# Substitutions in a minibinder against ribosomal protein bS20

The target was the small ribosomal subunit protein bS20 from Thermodesulfobacteriota.

Target sequence: MAYHKSALKRARQSKERRMRNMSSKSMAKTAVKAVVAAVEENKAPEAGEALKKAVSVLQKIAGKKVIHRKKASRKISRLTRRVNKLDSAKAAPAA

Starting binder sequence: SEMERLHEIIDILEETIETFRETVEANAKHYPPEDVREYLELAEEMEGMADKAQEKLDARDAANQ

Every structure described here, and every gain, loss or lack of change, was estimated by computation rather than measured.

## Isoleucine 9 to tryptophan, asparagine 27 to isoleucine

The starting design served as the baseline. In its first helix, Ile9 lay against the target's Ala47, Leu51 and Leu86, while Asn27 touched target Val66 and Ile67 and hydrogen-bonded to the latter's backbone. The mutant ranked far worse.

Trp9 kept the isoleucine's partners, adding target Gly48 and a hydrogen bond to the Ala44 backbone, but Ile27 reached only target Lys65. The indole's bulk or the lost asparagine bond may have outweighed the additions.

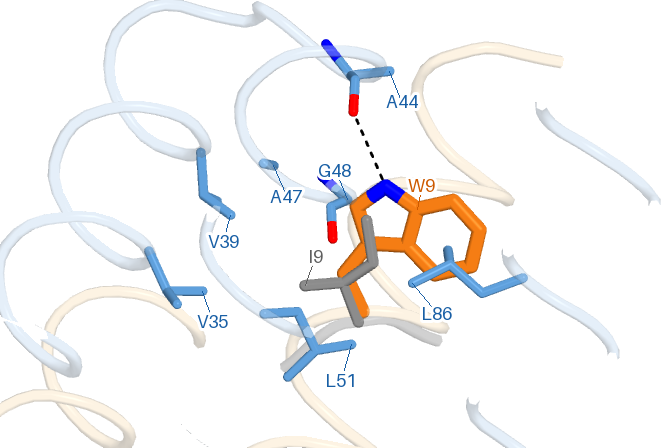
Isoleucine 9 (gray) to tryptophan (orange), with target residues including Ala44, Ala47, Leu51 and Leu86 in blue. These views use one predicted model apiece and draw its polar contacts as dashes; the discussion ignores those that don't recur across predictions.

## Threonine 16 to tyrosine, glutamate 45 to glutamine

The binder's Thr16 rested on target Val55 and Leu58, and Glu45, in its second helix, formed a salt bridge with target Lys29. Together these substitutions were predicted to diminish binding sharply.

No reliable placement of the binder emerged. A large ring may not have fitted the threonine's space, and glutamine removed the charge that had complemented the lysine.

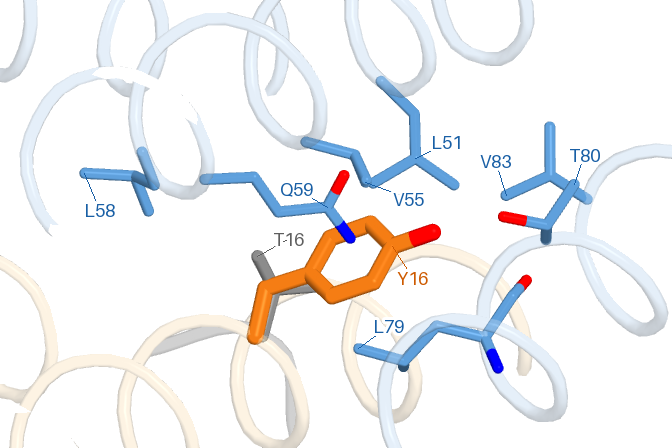
Threonine 16 to tyrosine, overlaid on the baseline pose near target Val55, Leu58 and Leu79.

## Glutamate 2 to phenylalanine, isoleucine 9 to glutamate, glutamate 45 to asparagine

On the binder, Glu2 touched target Ala44, Ile9 sat among target Ala47, Leu51 and Leu86, and Glu45 paired with target Lys29. The modelled interaction became much weaker.

The complex was too uncertain for contacts to be assigned. Placing a carboxylate among nonpolar side chains was probably costly, although the other substitutions could have contributed.

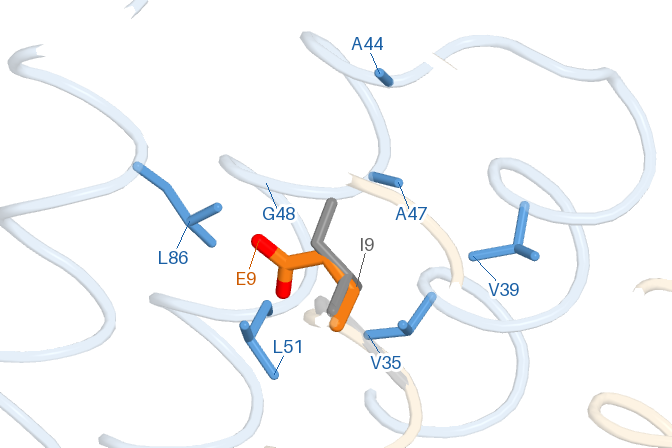
Isoleucine 9 to glutamate, superimposed on the baseline pose beside target Ala47, Leu51 and Leu86.

## Glutamate 15 to histidine, threonine 16 to phenylalanine, methionine 46 to leucine

Binder Glu15 formed salt bridges with the target's Arg78 and Arg82 and touched its Leu79. Binder Thr16 met target Val55 and Leu58, and binder Met46 spanned target Ala28, Val32 and Leu58. This mutant ranked lower than the baseline.

It adopted a different pose, with His15 against target Arg78 and neither Phe16 nor Leu46 in lasting contact. Reshaping the side chains around target Leu58 may have spoiled the original fit.

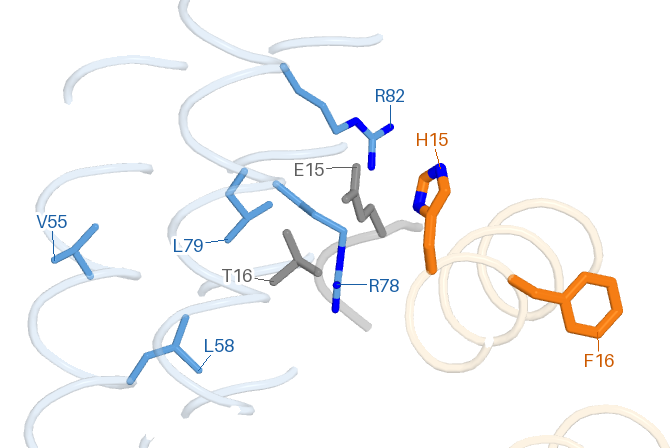
Glutamate 15 to histidine and threonine 16 to phenylalanine, with target Val55, Leu58, Arg78 and Arg82.

## Glutamate 15 to aspartate, threonine 23 to glutamate, tyrosine 39 to valine

In the baseline, Glu15 paired with target Arg78 and Arg82, and Thr23 touched target Ala62. The binder's Tyr39 leaned on target Ile61 and hydrogen-bonded to target Asn21. In silico, the mutant underperformed by a wide margin.

Its position on the target was unresolved. Aspartate's shorter reach, a new charge beside the alanine and the loss of the aromatic ring were all plausible causes.

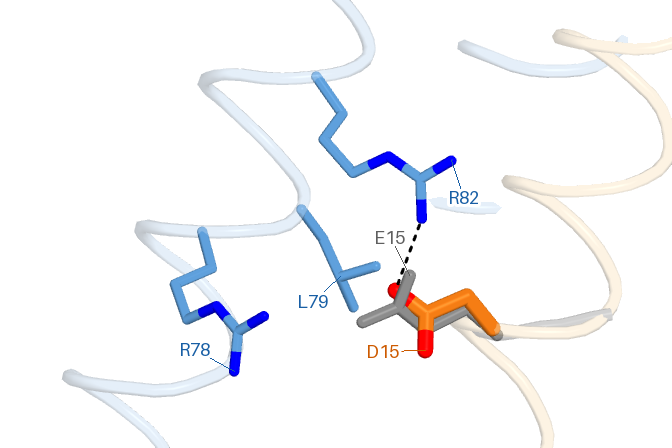
Glutamate 15 to aspartate, near target Arg78, Leu79 and Arg82.

## Glutamate 2 to arginine, arginine 5 to phenylalanine, phenylalanine 20 to valine

Binder Glu2 and Arg5 both touched target Ala44, and Arg5 also met the target's Lys90 and hydrogen-bonded to its Leu86 backbone. Binder Phe20 covered target Leu58, Ile61 and Ala62. The combination ranked far lower.

Arg2 found the target's Glu40 backbone and Asn42, and Phe5 spread over a target patch including Val39, Ala44 and Leu86. Val20 retained only target Leu58, and the salt bridge from binder Glu22 to target Lys75 disappeared. Valine was probably too small to replace the ring, though it was not tested alone.

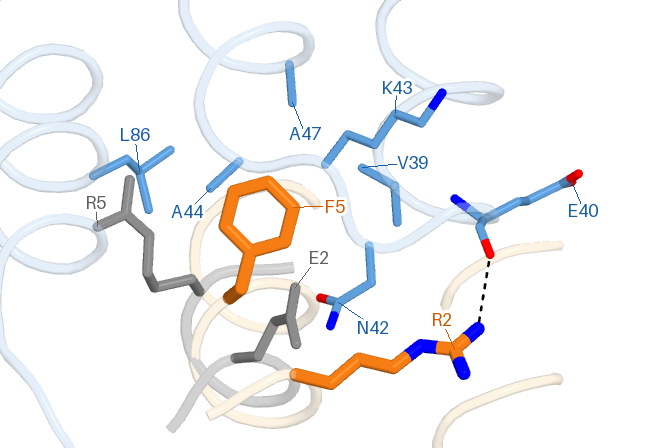
Arginine 5 to phenylalanine and glutamate 2 to arginine, with target Val39, Glu40, Asn42 and Ala44.

## Asparagine 27 to phenylalanine, leucine 42 to glutamine

The binder's Asn27 hydrogen-bonded to the target's Ile67 backbone, and its Leu42 lay across target Lys25, Ala28 and Lys29. Replacing both weakened the modelled interaction.

The binder settled differently, leaving both new residues without a steady partner. Phenylalanine's side chain could not make the hydrogen bond, and glutamine was presumably a poorer match for alanine and the hydrocarbon stems of the lysines.

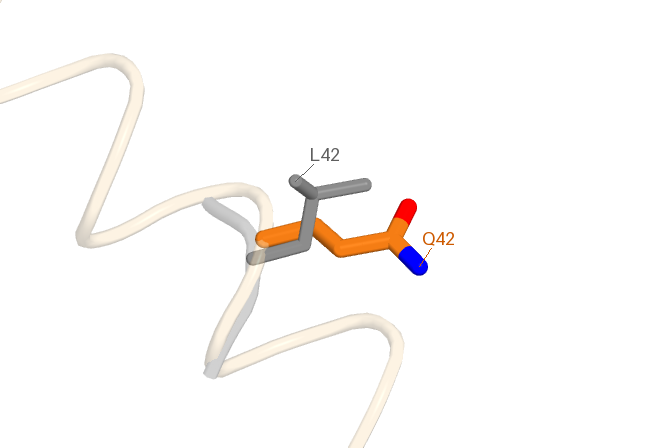
Leucine 42 to glutamine, with the baseline binder overlaid on the new pose and no target residue near enough to draw.

## Glutamate 8 to isoleucine, alanine 53 to serine

Binder Glu8 made a salt bridge with target Arg82 and touched target Leu86, while binder Ala53 faced target Val36. The mutant ranked about level with the baseline and was not kept.

Ile8 lay against target Leu79, Arg82, Val83 and Leu86, and Ser53 preserved the valine contact. Nearby binder residues gained contact with target Leu79, but binder Glu15 lost its bridge to target Arg78. New nonpolar packing may have roughly offset the lost charge pairing.

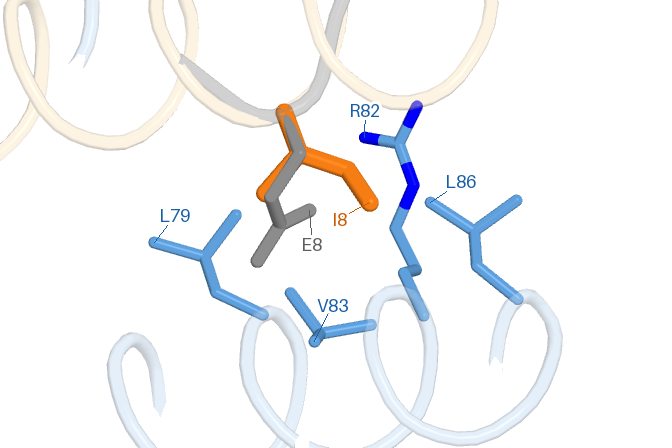
Glutamate 8 to isoleucine, with the baseline binder fitted onto the new pose beside target Leu79, Arg82, Val83 and Leu86.

## Arginine 5 to alanine, leucine 57 to arginine

The binder's Arg5 engaged target Ala44, Leu86 and Lys90, and its Leu57 rested on target Val39. Predicted binding was essentially unchanged, so the baseline stayed.

Ala5 only grazed target Ala44 and Leu86, whereas Arg57 hydrogen-bonded to the target's Val39 backbone and Asn42. Binder Asp11 lost its salt bridge with target Arg82. Either the original arginine contributed little or the new bonds compensated for it.

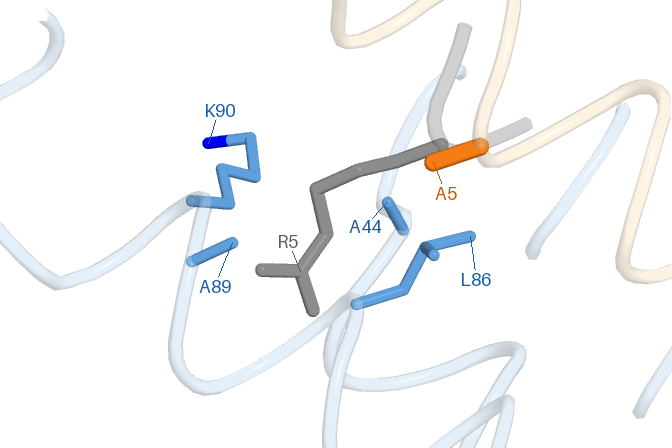
Arginine 5 to alanine, near target Ala44, Leu86 and Lys90.

## Glutamate 45 to tyrosine, alanine 53 to methionine, arginine 60 to threonine

Along the binder's second helix, Glu45 paired with target Lys29, Ala53 met target Val36, and Arg60 hydrogen-bonded to the target's Glu40 backbone and Asn42. These substitutions were predicted to diminish binding greatly.

No dependable complex was obtained. Lost polar interactions or crowding by methionine could have been responsible, but their effects could not be separated.

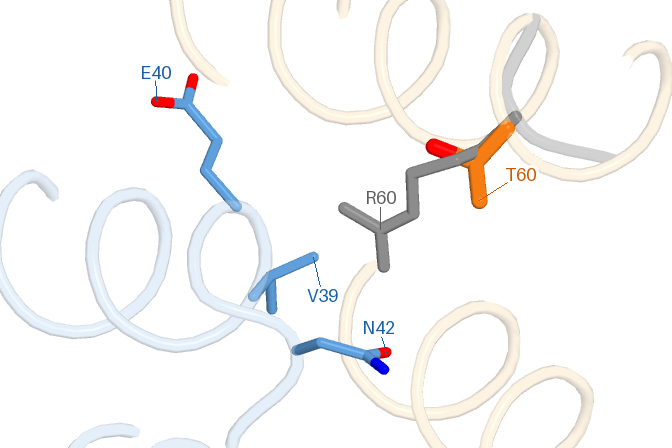
Arginine 60 to threonine, placed on the baseline pose with target Val39, Glu40 and Asn42.

## Isoleucine 9 to phenylalanine, threonine 16 to glutamate, phenylalanine 20 to aspartate

Binder Ile9, Thr16 and Phe20 followed a nonpolar strip of the target that included Leu51, Val55, Leu58 and Ile61. With all three replaced, the design ranked much worse.

Its binding geometry remained uncertain. The new carboxylates would have had to shed water against hydrocarbon, a likely penalty, and the larger residue at position 9 may have added strain.

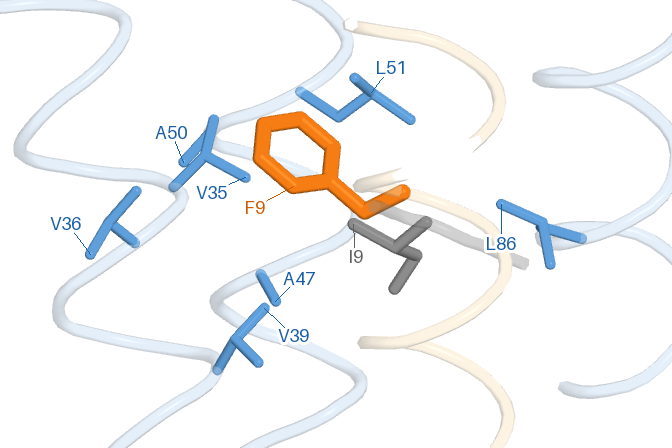
Isoleucine 9 to phenylalanine, overlaid on the baseline pose among target Val39, Ala47, Leu51 and Leu86.

## Leucine 13 to tyrosine, aspartate 35 to glutamate

The binder's Leu13 nestled among target Val32, Val35 and Leu51. Its Asp35 formed a salt bridge with target Arg17 and a hydrogen bond with target Asn21. The mutant heavily underperformed the baseline in silico.

Tyr13 touched target Val32 and Val36, while Glu35 lost the arginine and merely brushed the asparagine. Binder Leu42 and Met46 also came away from target Ala28. Tyrosine may have disturbed the central packing, and conserving the charge at position 35 had not preserved its contacts.

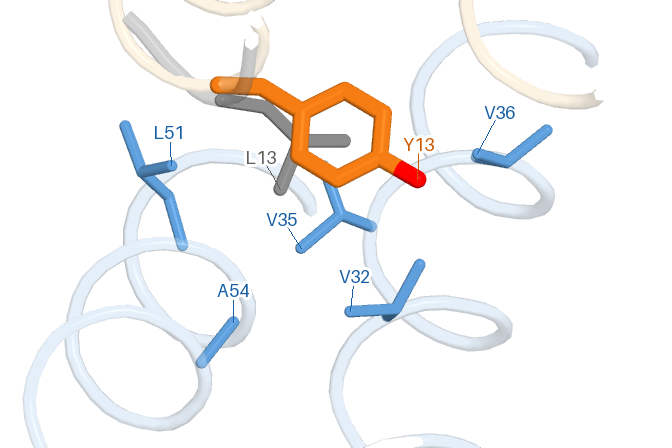
Leucine 13 to tyrosine, with target Val32, Val35, Val36 and Leu51.

## Phenylalanine 20 to histidine, asparagine 27 to aspartate, alanine 53 to leucine

In the baseline, Phe20 covered target Leu58, Ile61 and Ala62, Asn27 met target Val66 and Ile67, and Ala53 touched target Val36. The modelled interaction got weaker.

The pose changed, and none of the new side chains held a consistent contact. A more polar ring on the hydrophobic patch was one possible cause, alongside the added charge at position 27 and bulk at position 53.

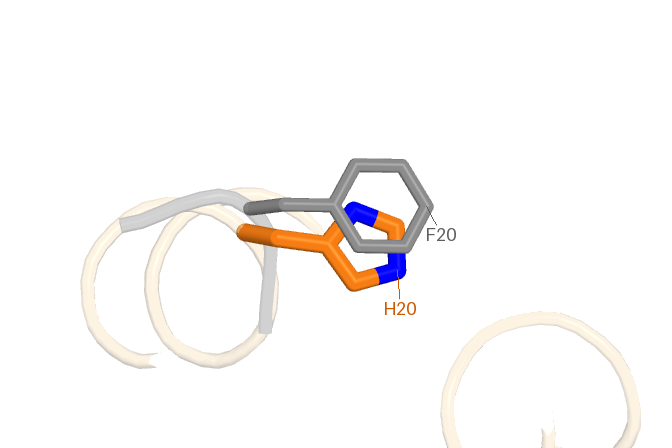
Phenylalanine 20 to histidine, with the baseline binder superimposed on the new pose and no target residue within drawing range.

## Arginine 5 to leucine, glutamate 8 to tyrosine, threonine 19 to tyrosine

Binder Arg5 contacted target Ala44, Leu86 and Lys90, binder Glu8 paired with target Arg82, and binder Thr19 touched target Lys75. The ranking hardly moved, and the substitutions were not carried forward.

Leu5 met target Ala44, Arg82 and Val83, Tyr8 met target Leu79, and Tyr19 met target Ala72. Neighbouring contacts were reshuffled too, suggesting that this edge of the interface accepted alternative arrangements.

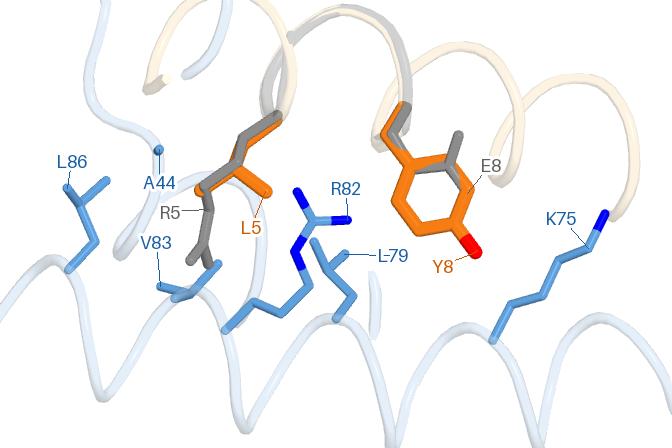
Arginine 5 to leucine and glutamate 8 to tyrosine, with the baseline binder aligned to the new pose near target Ala44, Leu79 and Arg82.

## Threonine 16 to leucine, arginine 60 to threonine

The binder's Thr16 sat on target Val55 and Leu58, and its Arg60 hydrogen-bonded to target Glu40 and Asn42. This mutant performed much like the baseline in silico and did not replace it.

Leu16 kept the threonine's partners and added target Ala54 and Leu79, while Thr60 scarcely reached target Asn42. Better packing may have balanced the lost hydrogen bonds. The result also suggested that Thr60 alone did not explain the earlier large drop with Tyr45 and Met53 in the binder.

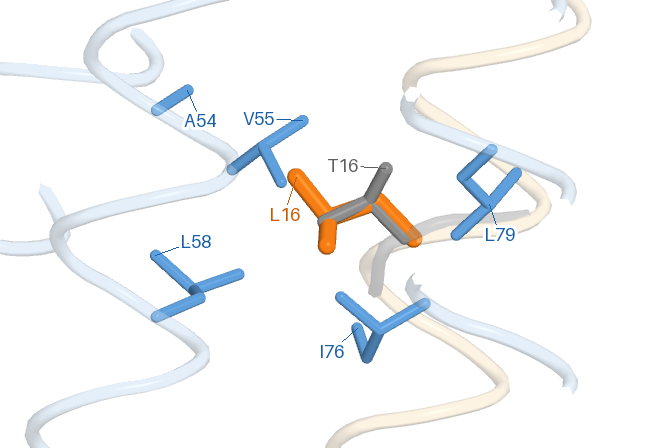
Threonine 16 to leucine, among target Ala54, Val55, Leu58 and Leu79.

## Isoleucine 12 to threonine, tyrosine 39 to phenylalanine

Binder Ile12 touched target Leu51, Arg82 and Leu86. Binder Tyr39 lay against target Asn21 and Ile61, hydrogen-bonding to the former. The pair was predicted to boost binding, and this mutant became the baseline.

Thr12 kept only the target's Leu51, while Phe39 lost the hydrogen bond but touched target Asn21, Lys25 and Ile61. Binder Glu8 lost its bridge to target Arg82, and both it and binder Ile9 parted from target Leu86. These changes, mostly losses, did not readily explain the gain. The ring at position 39 may have mattered more than its hydroxyl, but neither substitution could be credited alone.

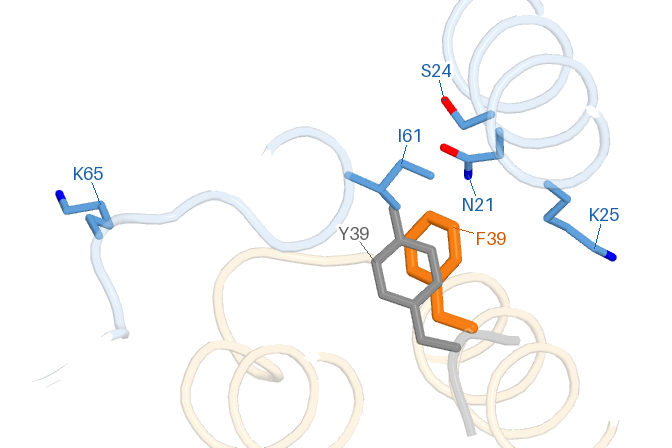
Tyrosine 39 to phenylalanine, with target Asn21, Lys25 and Ile61.

## Glutamate 2 to glutamine, glutamate 18 to glutamine, tyrosine 31 to methionine

In the new baseline, Glu2 only skimmed target Asn42, Glu18 had no stable target partner, and the loop residue Tyr31 hydrogen-bonded to the target's Ala62 backbone. The mutant ranked higher, and all three substitutions joined the baseline.

Gln2 hydrogen-bonded to the target's Asn42 backbone and touched its Ala44. Neither Gln18 nor Met31 made a persistent contact. Glutamine's ability to donate a hydrogen bond offered a possible explanation, although indirect effects of the other substitutions could not be excluded.

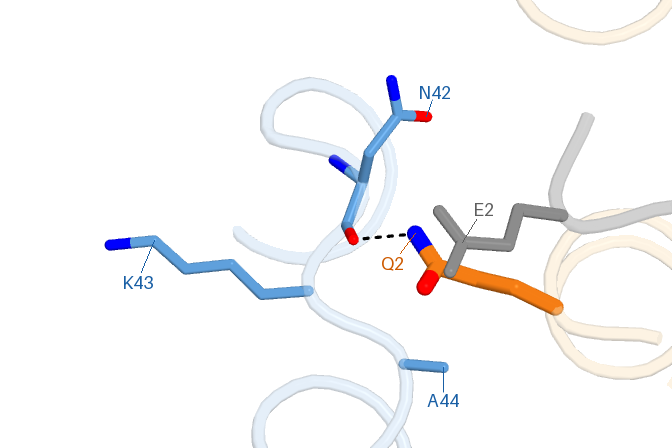
Glutamate 2 to glutamine, beside target Asn42, Lys43 and Ala44.

## Histidine 7 to tyrosine, isoleucine 10 to valine, threonine 23 to serine

The binder's His7 made no regular contact with the target, its Ile10 touched target Val39, and its Thr23 touched target Ala62. The modelled interaction was far weaker than the baseline's.

The mutant could not be placed with confidence, leaving the cause unclear. Valine and serine each removed a carbon from a contacting side chain and may have loosened the fit, but the tyrosine could also have mattered.

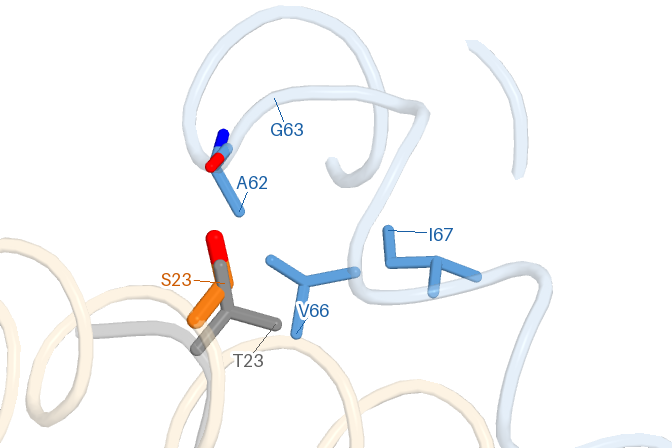
Threonine 23 to serine, overlaid on the baseline pose near target Ala62, Val66 and Ile67.

## The final design and what the target favored

The best design carried glutamate 2 to glutamine, isoleucine 12 to threonine, glutamate 18 to glutamine, tyrosine 31 to methionine and tyrosine 39 to phenylalanine. It outperformed the starting binder in silico, and its interface was predicted with confidence.

Final binder sequence: SQMERLHEIIDTLEETIQTFRETVEANAKHMPPEDVREFLELAEEMEGMADKAQEKLDARDAANQ

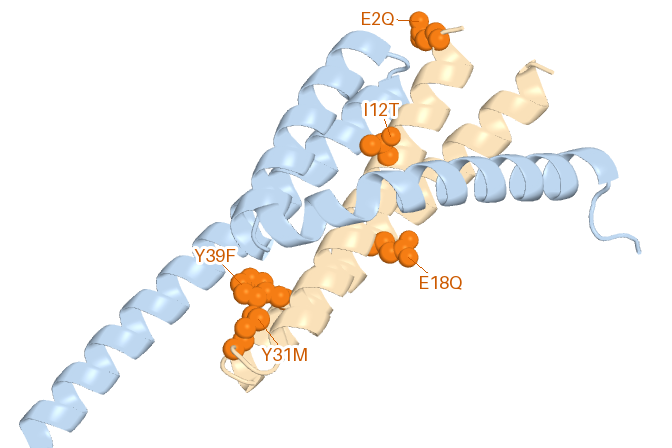
The whole final complex, with the target pale blue, the binder pale orange and the side chains that differed from the start as orange spheres.

The predictions favored a closely fitted, largely nonpolar face. On the binder's first helix, Leu6, Ile9, Ile10 and Leu13 covered the target around Val32, Val35, Val39 and Leu51, while binder Thr16, Phe20 and Thr23 continued over target Val55, Leu58, Ile61 and Ala62. On its second helix, Phe39, Leu42, Met46, Met49, Ala53 and Leu57 followed the target from Asn21 to Val39. Better-ranked designs kept aliphatic residues at binder positions 9, 13 and 42, aromatic rings at 20 and 39, threonine or leucine at 16, and a small residue at 53.

Around that face, the favored design paired binder Asp35, Glu45 and Lys56 with target Arg17, Lys29 and Glu40, respectively, and placed its hydrogen-bond donors Gln2 and Arg60 near target Asn42. Contacts with target Arg82 and Leu86 appeared dispensable, and binder positions 5, 8, 19, 57 and 60 tolerated some variation.

The predictions disfavored mutants with aromatic bulk at binder positions 9, 13 or 16, acids at 9, 16, 20 or 23, or larger side chains at 53, as well as every one that replaced the binder's Phe20, Asn27 or Glu45. Because substitutions always came in groups, these preferences remained inferences about the individual positions.